Interviewer: What is the target?

Designer: It is very short patch repair endonuclease, which nicks DNA at T:G mismatches. The site spans helices, loops and strands, mixing aromatic and aliphatic side chains with charged ones.

Interviewer: The target sequence is: MDIFTTAQRSKIMSKIRAKDTKSEVLLAKALWKRGHRYRKHSKSIFGTPDLSFKKYKIAIFVDSEFFHGKHWDIIEKRPKNNAEFWQKKIERNMQRDNEVNVFLIQSGWTVLRFWSNDIKKNLFTTVRTIEKHIEEIHNRIYFK

The starting minibinder, 81 residues long, is: QLRSDLELYNDEQLLKQAMQIISDFDNVIDIVKDEIKETKDPKDKANWKKALKKLQKRKAEMEEFFEQLRRRYRRRRRRAQ

Here is the predicted structure of the unmutated complex.
């Protein structure tokens, strides 16, 4: 039996989508303000990273695994007390992200993944992590 | 030793995902608590409170399952040492 009515579910989903959009926008604005020039949702890059730097081959994913359909059925539906079921469900979610990561890394990309909530709580740390990768790659390209 | 290392790595990844699932429960709980606070109609407010109780119970059930995964990880880590 579901926890939420259709109307309750729609309202929760709307607020969560707004929170995820805010986190992505917050990160993008902070990077832009600091002089970084990225592409958004580039379809030419496998996995369609939320932000990317083609010059440095950095792909950035802002993950909300919960509301891209990955975890909603876990929360809404009565849990099954079967360890194999939960392990397999978690492993399937990991497999998709792993496939994207492997493909991009094999193509020479640096892949960075950040949770939406972590961006909101730790924006400066998130920005500095990205900048450290940019600095390291810049030095490799331009300083022999 | 290699089989133990692989089992330990797999358990670590499962626990990281389990922690994210619990965090997602907390996000939904926070949203529902805000709806209870903001909703003025008494019937709608009561319905949100009922949903909150079910959600909190579901989270507790999931935490109990994830604790079983933590115990397995600890046992495997001890054997690997």
């Amino acid at each position: 039996m579901d926890i939420f009515t259709t109307a309750q579910r729609s309202k929760i989903m709307s607020k969560i989508r707004a929170k995820d959009t805010k986190s992505e926008v917050l990160l993008a604005k902070a990077l832009w303000k600091r002089g970084h020039r990225y592409r958004k949702h580039s379809k030419s890059i496998f996995g369609t990273p939320d932000l990317s730097f083609k010059k440095y081959k950095i792909a950035i994913f802002v993950d909300s695994e919960f509301f891209h359909g990955k975890h909603w059925d876990i929360i809404e539906k009565r849990p099954k007390n079967n360890a194999e079921f939960w392990q397999k469900k978690i492993e399937r979610n990991m497999q998709r992200d792993n496939e994207v990561n492997v493909f991009l890394i094999q193509s020479g990309w640096t892949v960075l993944r950040f949770w939406s909530n972590d961006i909101k709580k730790n924006l400066f740390t998130t920005v500095r992590t990205i900048e450290k990768h940019i600095e390291e790659i810049h030095n490799r390209i331009y300083f022999k | 030793q290699l089989r133990s290392d692989l089992e330990l790595y797999n358990d670590e990844q499962l626990l990281k995902q389990a922690m994210q699932i619990i965090s997602d429960f907390d996000n939904v709980i926070d949203i529902v608590k805000d709806e209870i606070k903001e909703t003025k109609d008494p019937k709608d407010k009561a319905n949100w409170k009922k949903a909150l109780k079910k959600l909190q119970k579901r989270k507790a059930e999931m935490e109990e399952f994830f604790e079983q995964l933590r115990r397995r990880y600890r046992r495997r880590r001890r054997r690997a040492q």

How are its mutants judged?

Designer: Every structure and outcome is computed rather than measured, with each effect coming from a comparison of predicted interfaces. Mutations are always in the binder, which meets the target with two helices. Each mutant is built on and compared with the best design so far, called the reference.

Interviewer: What do Q20R and A51G do?

Designer: They give a predicted gain and are carried forward. On the first helix, arginine keeps glutamine's packing against target W115 and adds a salt bridge to target D63. On the second, glycine gives up most of alanine's contact with target F4. The charge pair may help, but neither mutation is tested alone.

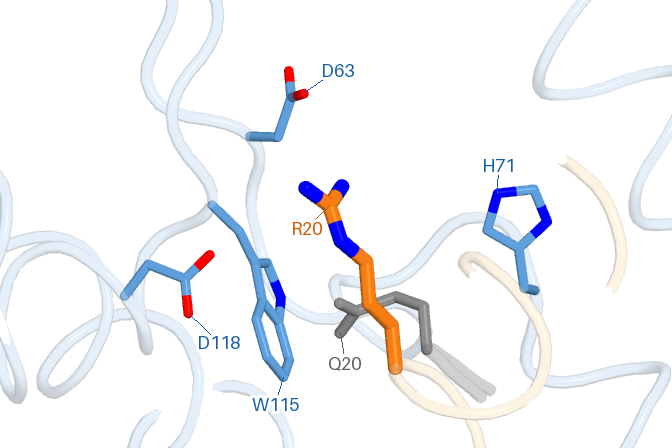
Q20R near target D63, H71, W115 and D118, with the old side chain gray, the new one orange and target residues blue. Dashes in these pictures mark polar contacts in a single prediction; some don't hold up in repeat predictions, and the text doesn't count them.

Interviewer: And W48Y, K54H and M62I?

Designer: This mutant outperforms the reference in silico and replaces it. Tyrosine still rests on target F4 and Q8, though not I12, while binder positions 54 and 62 keep their partners, target I3 and W86. Binder D44 and N47 gain hydrogen bonds, so perhaps the smaller ring lets this region settle closer.

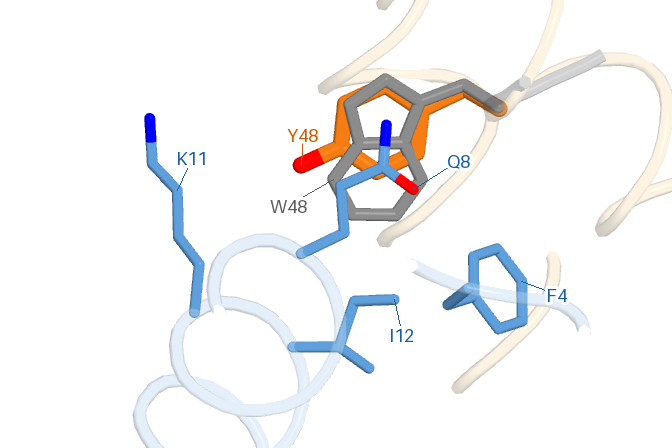
W48Y beside target F4, Q8 and I12.

Interviewer: What about R20D, N27D and G51L?

Designer: The result is a large predicted loss, with no reliable bound arrangement to inspect. The old binder R20 pairs with target D63, and binder N27 hydrogen-bonds to target K19 and E65. Aspartates might be repelled by those acidic partners, and leucine might crowd the space glycine leaves.

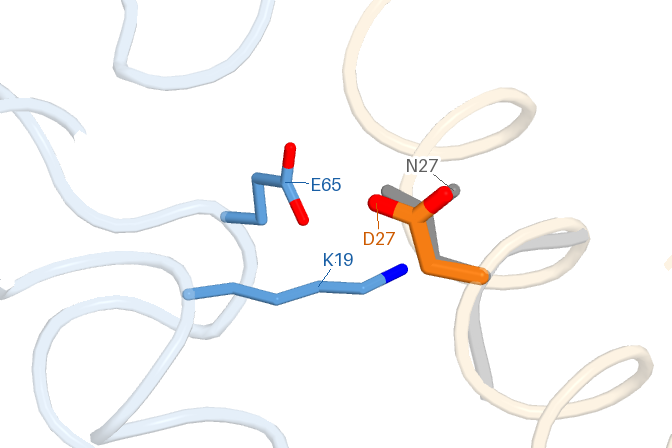
N27D with target K19 and E65.

Interviewer: How do I21L and N27Q fare?

Designer: They make a poorer predicted binder. Leucine loses isoleucine's contact with target I90. The longer glutamine hydrogen-bonds to target N117 instead of K19 and E65, and binder R20 loses its salt bridge. Even conservative mutations can rearrange a polar network.

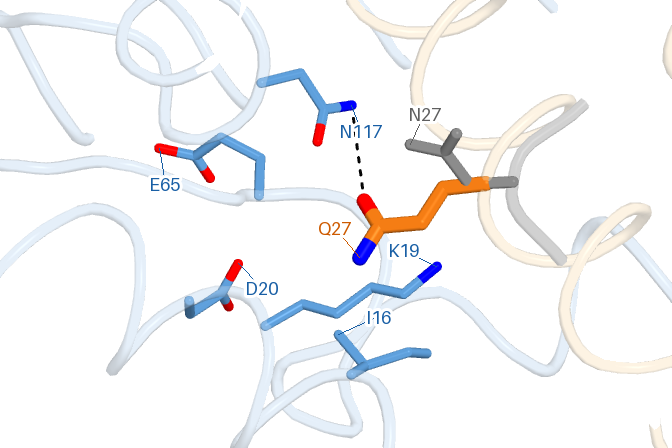
N27Q among target K19, E65 and N117.

Interviewer: What happens with V32T, E35K, I62T and R72K?

Designer: That mutant underperforms badly in silico. Lysine at 35 removes salt bridges to target K11 and K15, placing a positive charge beside them. Threonine at 32 loses target I12, threonine at 62 still meets target W86, and lysine at 72 drops the hydrogen bond to target Q87. Both charge repulsion and reduced hydrophobicity could contribute.

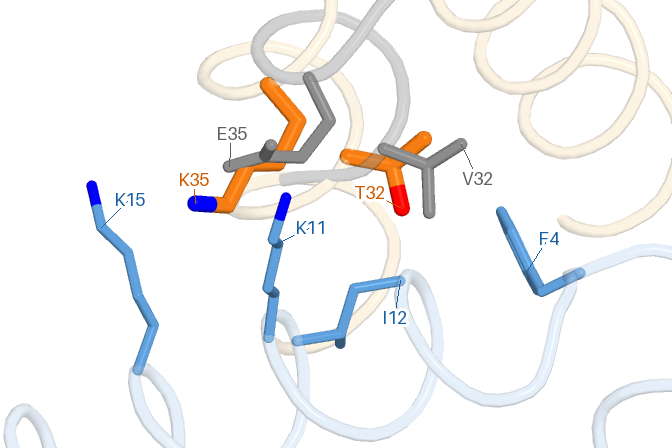
E35K and V32T near target F4, K11, I12 and K15.

Interviewer: And F25V, Y48T and H54L?

Designer: The predicted loss is large. Valine only grazes the target where phenylalanine lies against its F67 and W86. Threonine hydrogen-bonds to target Q8 but leaves F4, and leucine shifts from target I3 to I75. Removing two rings probably leaves hydrophobic surface poorly covered.

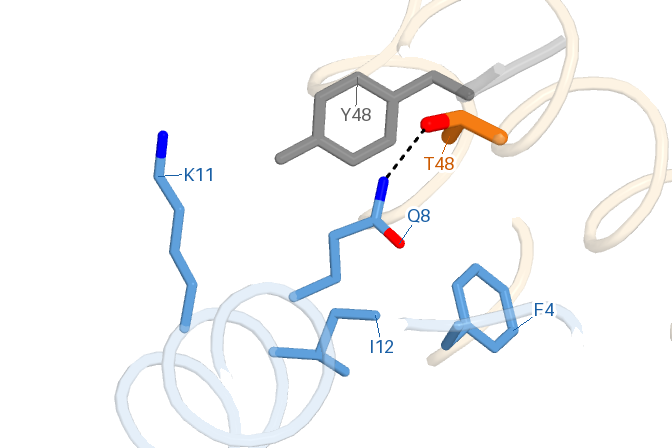
Y48T beside target F4, Q8 and I12.

Interviewer: What comes of I31V with E61Y?

Designer: It is a far poorer predicted binder. Valine still reaches target I12 and K15, with less bulk. Tyrosine lies against target P79 but gives up glutamate's salt bridge to target R78 and the backbone hydrogen bond to target N82. Either mutation could be costly.

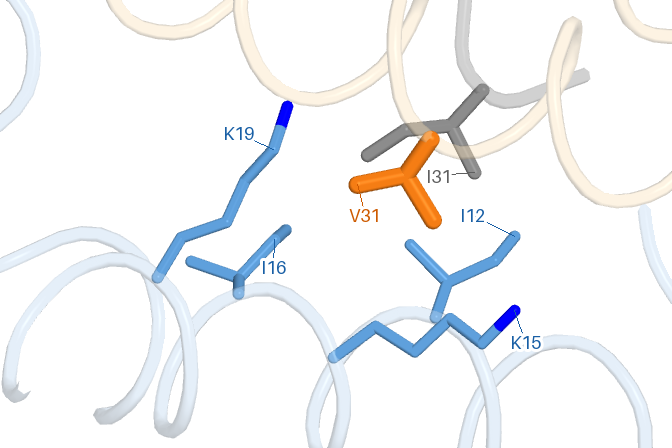
I31V with target I12, K15, I16 and K19.

Interviewer: How about D24S, N27L, K57E and E61D?

Designer: Together they bring a predicted gain and become the reference. Serine replaces an acid close to target E65 with a hydrogen bond donor, while keeping the bond to target F66's backbone. Leucine trades asparagine's hydrogen bonds for packing that extends to target I16. K57E removes a positive charge near target R78, and aspartate at 61 keeps the salt bridge there. Relief of two like-charge pairings is a plausible explanation.

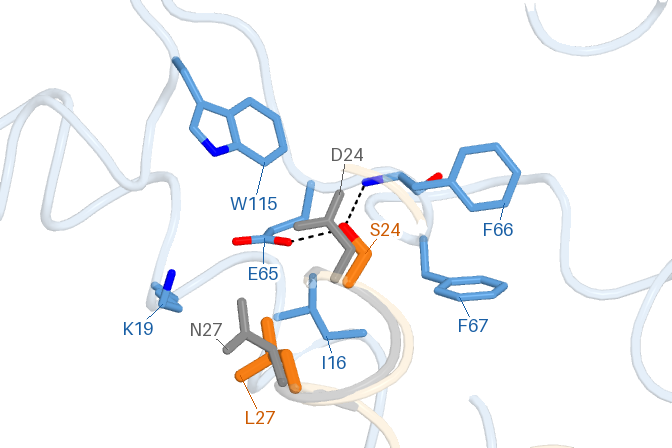
D24S and N27L among target I16, K19, E65 and F66.

Interviewer: What do H54Q and Q68N change?

Designer: Predicted binding is about level, so the reference stays. Glutamine keeps target I3 but loses histidine's contacts with target I75 and E76, which suggests those are dispensable. Binder position 68 hardly engages the target in either form.

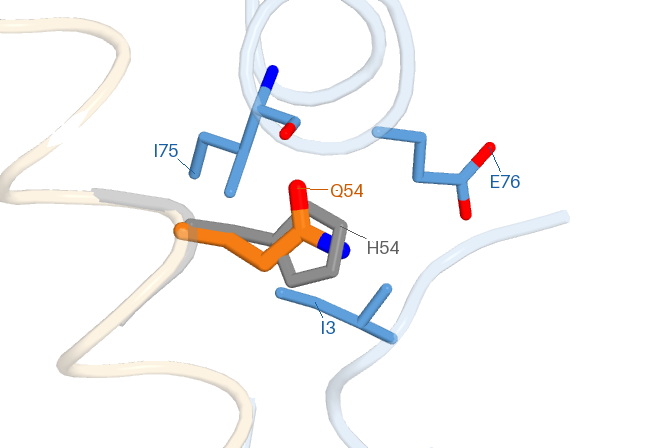
H54Q near target I3, I75 and E76.

Interviewer: And S24N, Y48F, D61E and R72K?

Designer: In silico, this one underperforms by a wide margin. Asparagine loses serine's hydrogen bonds to target E65 and F66. Phenylalanine keeps tyrosine's partners, glutamate still pairs with target R78, and binder position 72 loses only a glancing contact. That makes S24N a suspect, without isolating it.

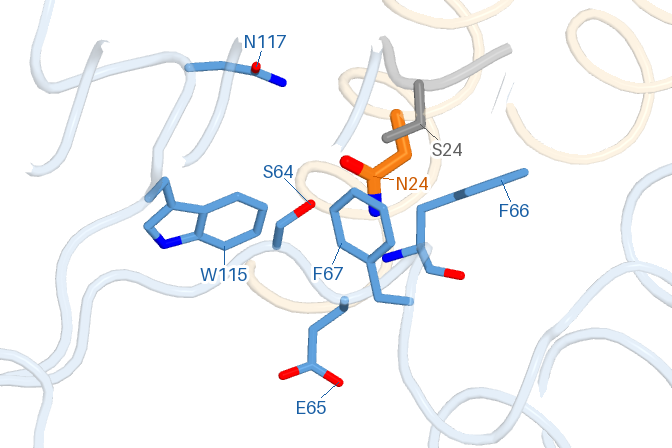
S24N beside target E65, F66 and F67.

Interviewer: What about S24A, I31D and Y48E?

Designer: They produce a predicted loss. Alanine has no hydroxyl to make serine's hydrogen bonds. Aspartate gains a salt bridge to target K19 but leaves I12, and glutamate loses tyrosine's packing on target F4. The new charge pair apparently cannot compensate.

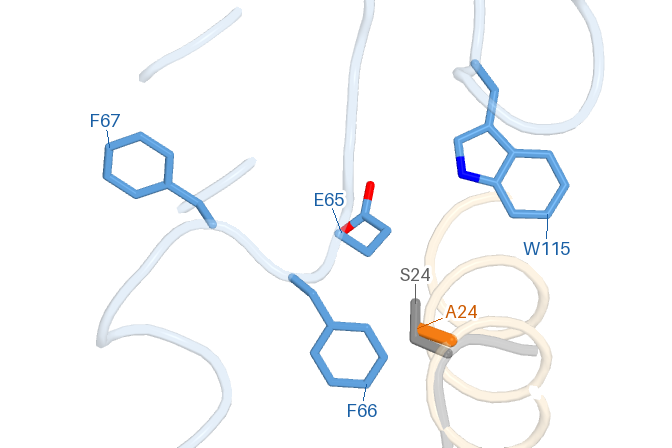
S24A with target E65, F66, F67 and W115.

Interviewer: How do E35Y, D44Y and Q68I compare?

Designer: They roughly tie in silico and are not kept. Tyrosine at 35 exchanges the salt bridges for packing that includes target I12. Tyrosine at 44 retains the backbone hydrogen bond to target Q8, and isoleucine at 68 finds no lasting partner. New packing, including binder Y9 against target E91 and M94, may offset the lost charge pairs.

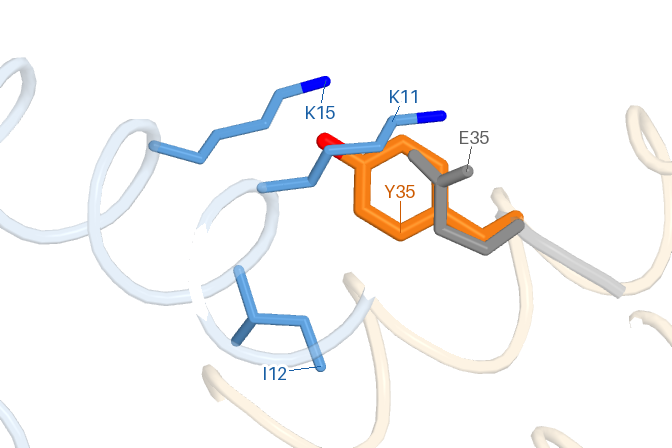
E35Y near target K11, I12 and K15.

Interviewer: What happens with R20Y, V28K and L55W?

Designer: A large predicted loss follows. Tyrosine adds hydrogen bonds to target W115 and D118, and tryptophan reaches target I12 and W72. Lysine, however, abandons valine's contacts with target F67 and W72, and binder S24 and F25 lose contacts nearby. A charge probably suits this aromatic patch poorly, though the bulky tryptophan could also disturb it.

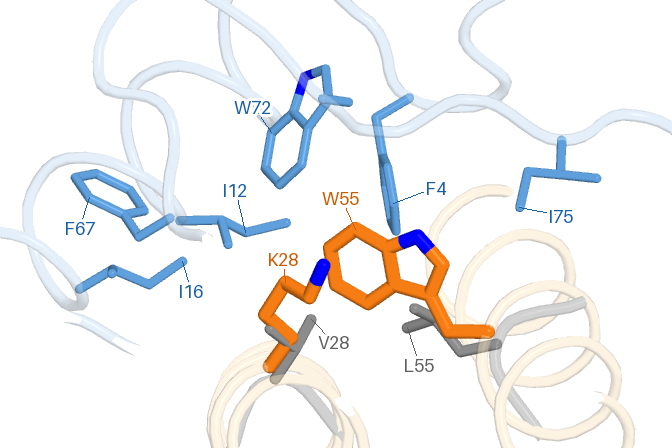
V28K and L55W among target F4, I12, F67 and W72.

Interviewer: And I21L, E35G, D44R and R72H?

Designer: The mutant is a poorer predicted binder. Leucine keeps isoleucine's partners this time, but glycine loses the salt bridges to target K11 and K15 with no packing in return, and may loosen the helix. Arginine holds target Q8 only through its backbone, and histidine has no stable partner.

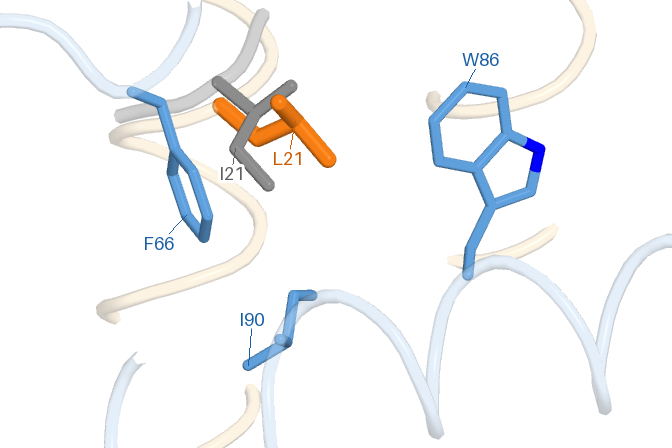
I21L beside target F66, W86 and I90.

Interviewer: What do L52W, D61Y, E64T and F65I do?

Designer: They underperform in silico. Binder positions 61 and 64 both lose salt bridges to target R78, a likely cost, and the tyrosine turns to target N81. Isoleucine keeps target A83 and W86 but swaps Q87 for N82. Tryptophan, like the leucine it replaces, only brushes target F4.

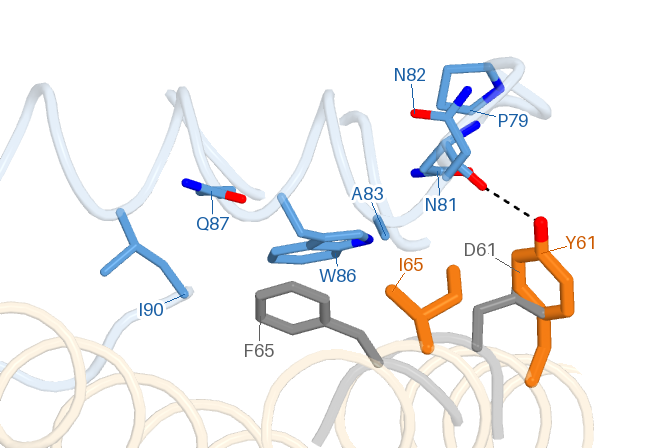
F65I and D61Y near target N81, N82, A83 and W86.

Interviewer: How about Q17E and I31L?

Designer: That pair gives a predicted loss. Glutamate keeps glutamine's packing but brings a charge to hydrophobic target I90 and M94. Leucine shifts from target I12 to I16, and binder S24 loses its hydrogen bonds. Different branching may alter how the helix sits.

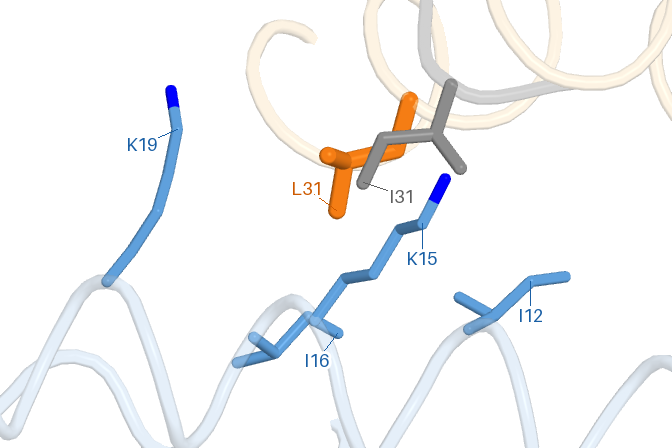
I31L with target I12, K15 and I16.

Interviewer: And L14Q with D61E?

Designer: It underperforms the reference in silico. Glutamine hydrogen-bonds to target Q87 but offers target I90 and M94 a more polar neighbor than leucine. Glutamate loses the salt bridge to target R78 here, although binder E57 picks one up, so the contacts do not settle the cause.

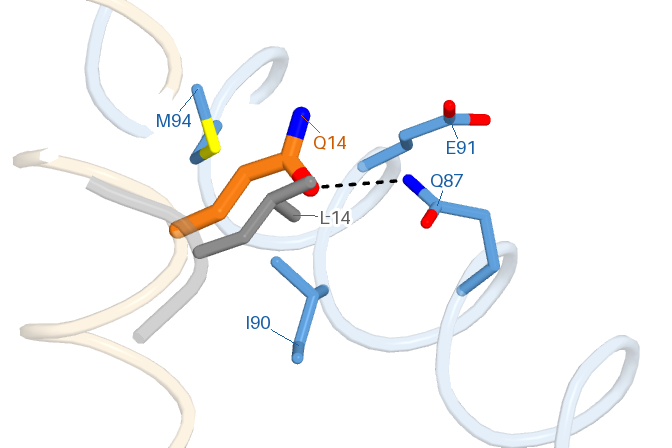
L14Q among target Q87, I90, E91 and M94.

Interviewer: What comes of Q13M, L55M and D61N?

Designer: They yield a poorer predicted binder. Methionine at 13 makes fuller contact with target M94, and methionine at 55 keeps target F4 and I75. Asparagine resembles aspartate in size but is neutral, so the salt bridge to target R78 goes. That may matter, as may the binder's lost contacts around target F66 and F67.

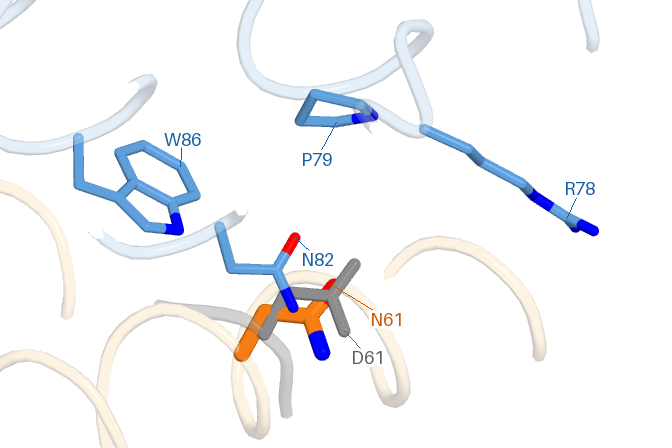
D61N near target R78, P79, N82 and W86.

Interviewer: What about I21M, Y48W, E64A and R72K?

Designer: The outcome is a predicted loss. Methionine leaves target F66 and reaches K89, alanine gives up a salt bridge to target R78, and lysine loses a faint contact with target Q87. Tryptophan regains target I12, but binder D44 loses its backbone hydrogen bond to target Q8, consistent with tyrosine fitting better.

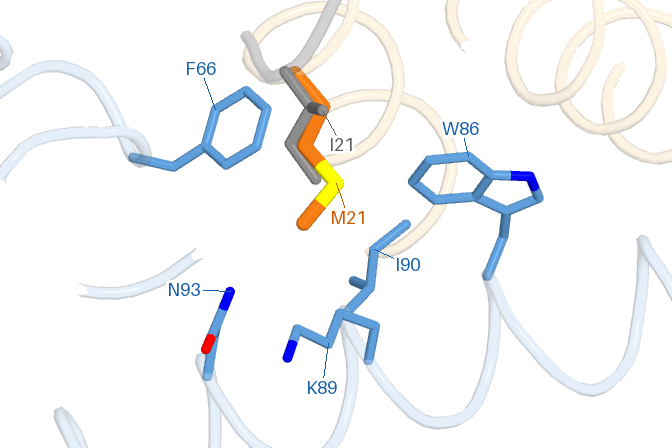
I21M beside target F66, W86, K89 and I90.

Interviewer: Which design is best overall?

Designer: The one carrying Q20R, D24S, N27L, W48Y, A51G, K54H, K57E, E61D and M62I. It is a far better predicted binder than the start, and its interface is modelled with confidence.

Its sequence is: QLRSDLELYNDEQLLKQAMRIISSFDLVIDIVKDEIKETKDPKDKANYKKGLKHLQERKADIEEFFEQLRRRYRRRRRRAQ

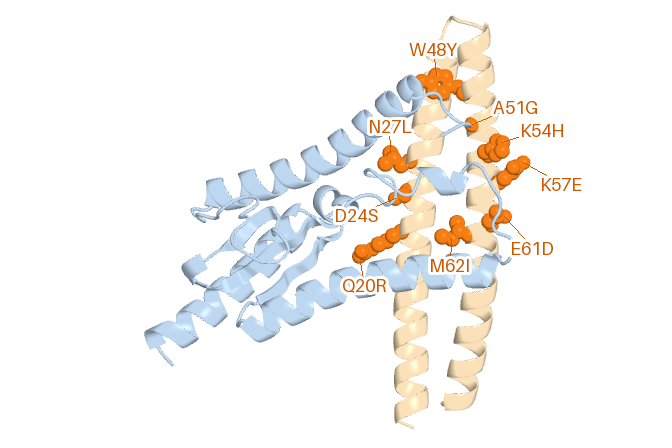
The final complex, with the target pale blue, the binder pale orange and side chains that differ from the start as orange spheres.

Interviewer: What does this target want from a binder?

Designer: The mutations come in groups, so preferences at single positions are inferences. On the first helix, the predictions favor a hydrophobic face: binder L14 and I21 against target I90, binder F25 and V28 on the aromatic patch around target F67, and binder L27, I31 and V32 toward target I12 and I16. Within that face, they favor a small hydroxyl at 24, bonding to target E65 and the F66 backbone. Binder R20 covers target W115, although its salt bridge does not persist.

On the second helix, they favor tyrosine at 48 and leucine at 55 against target F4, with binder I62 and F65 over target W86. Acids at 61 and 64, preferably aspartate at 61, complement target R78. Binder position 35 appears to accept either glutamate for salt bridges or tyrosine for packing, and positions 54 and 68 show some tolerance.

The predictions disfavor acids facing target D63 or E65, lysines near target K11, K15 or R78, charges at binder positions 28 and 31, and loss of the rings at 25 and 48. Even mild replacements of binder I21 or I31 appear only in mutants with predicted losses, so shape probably matters there as well as hydrophobicity.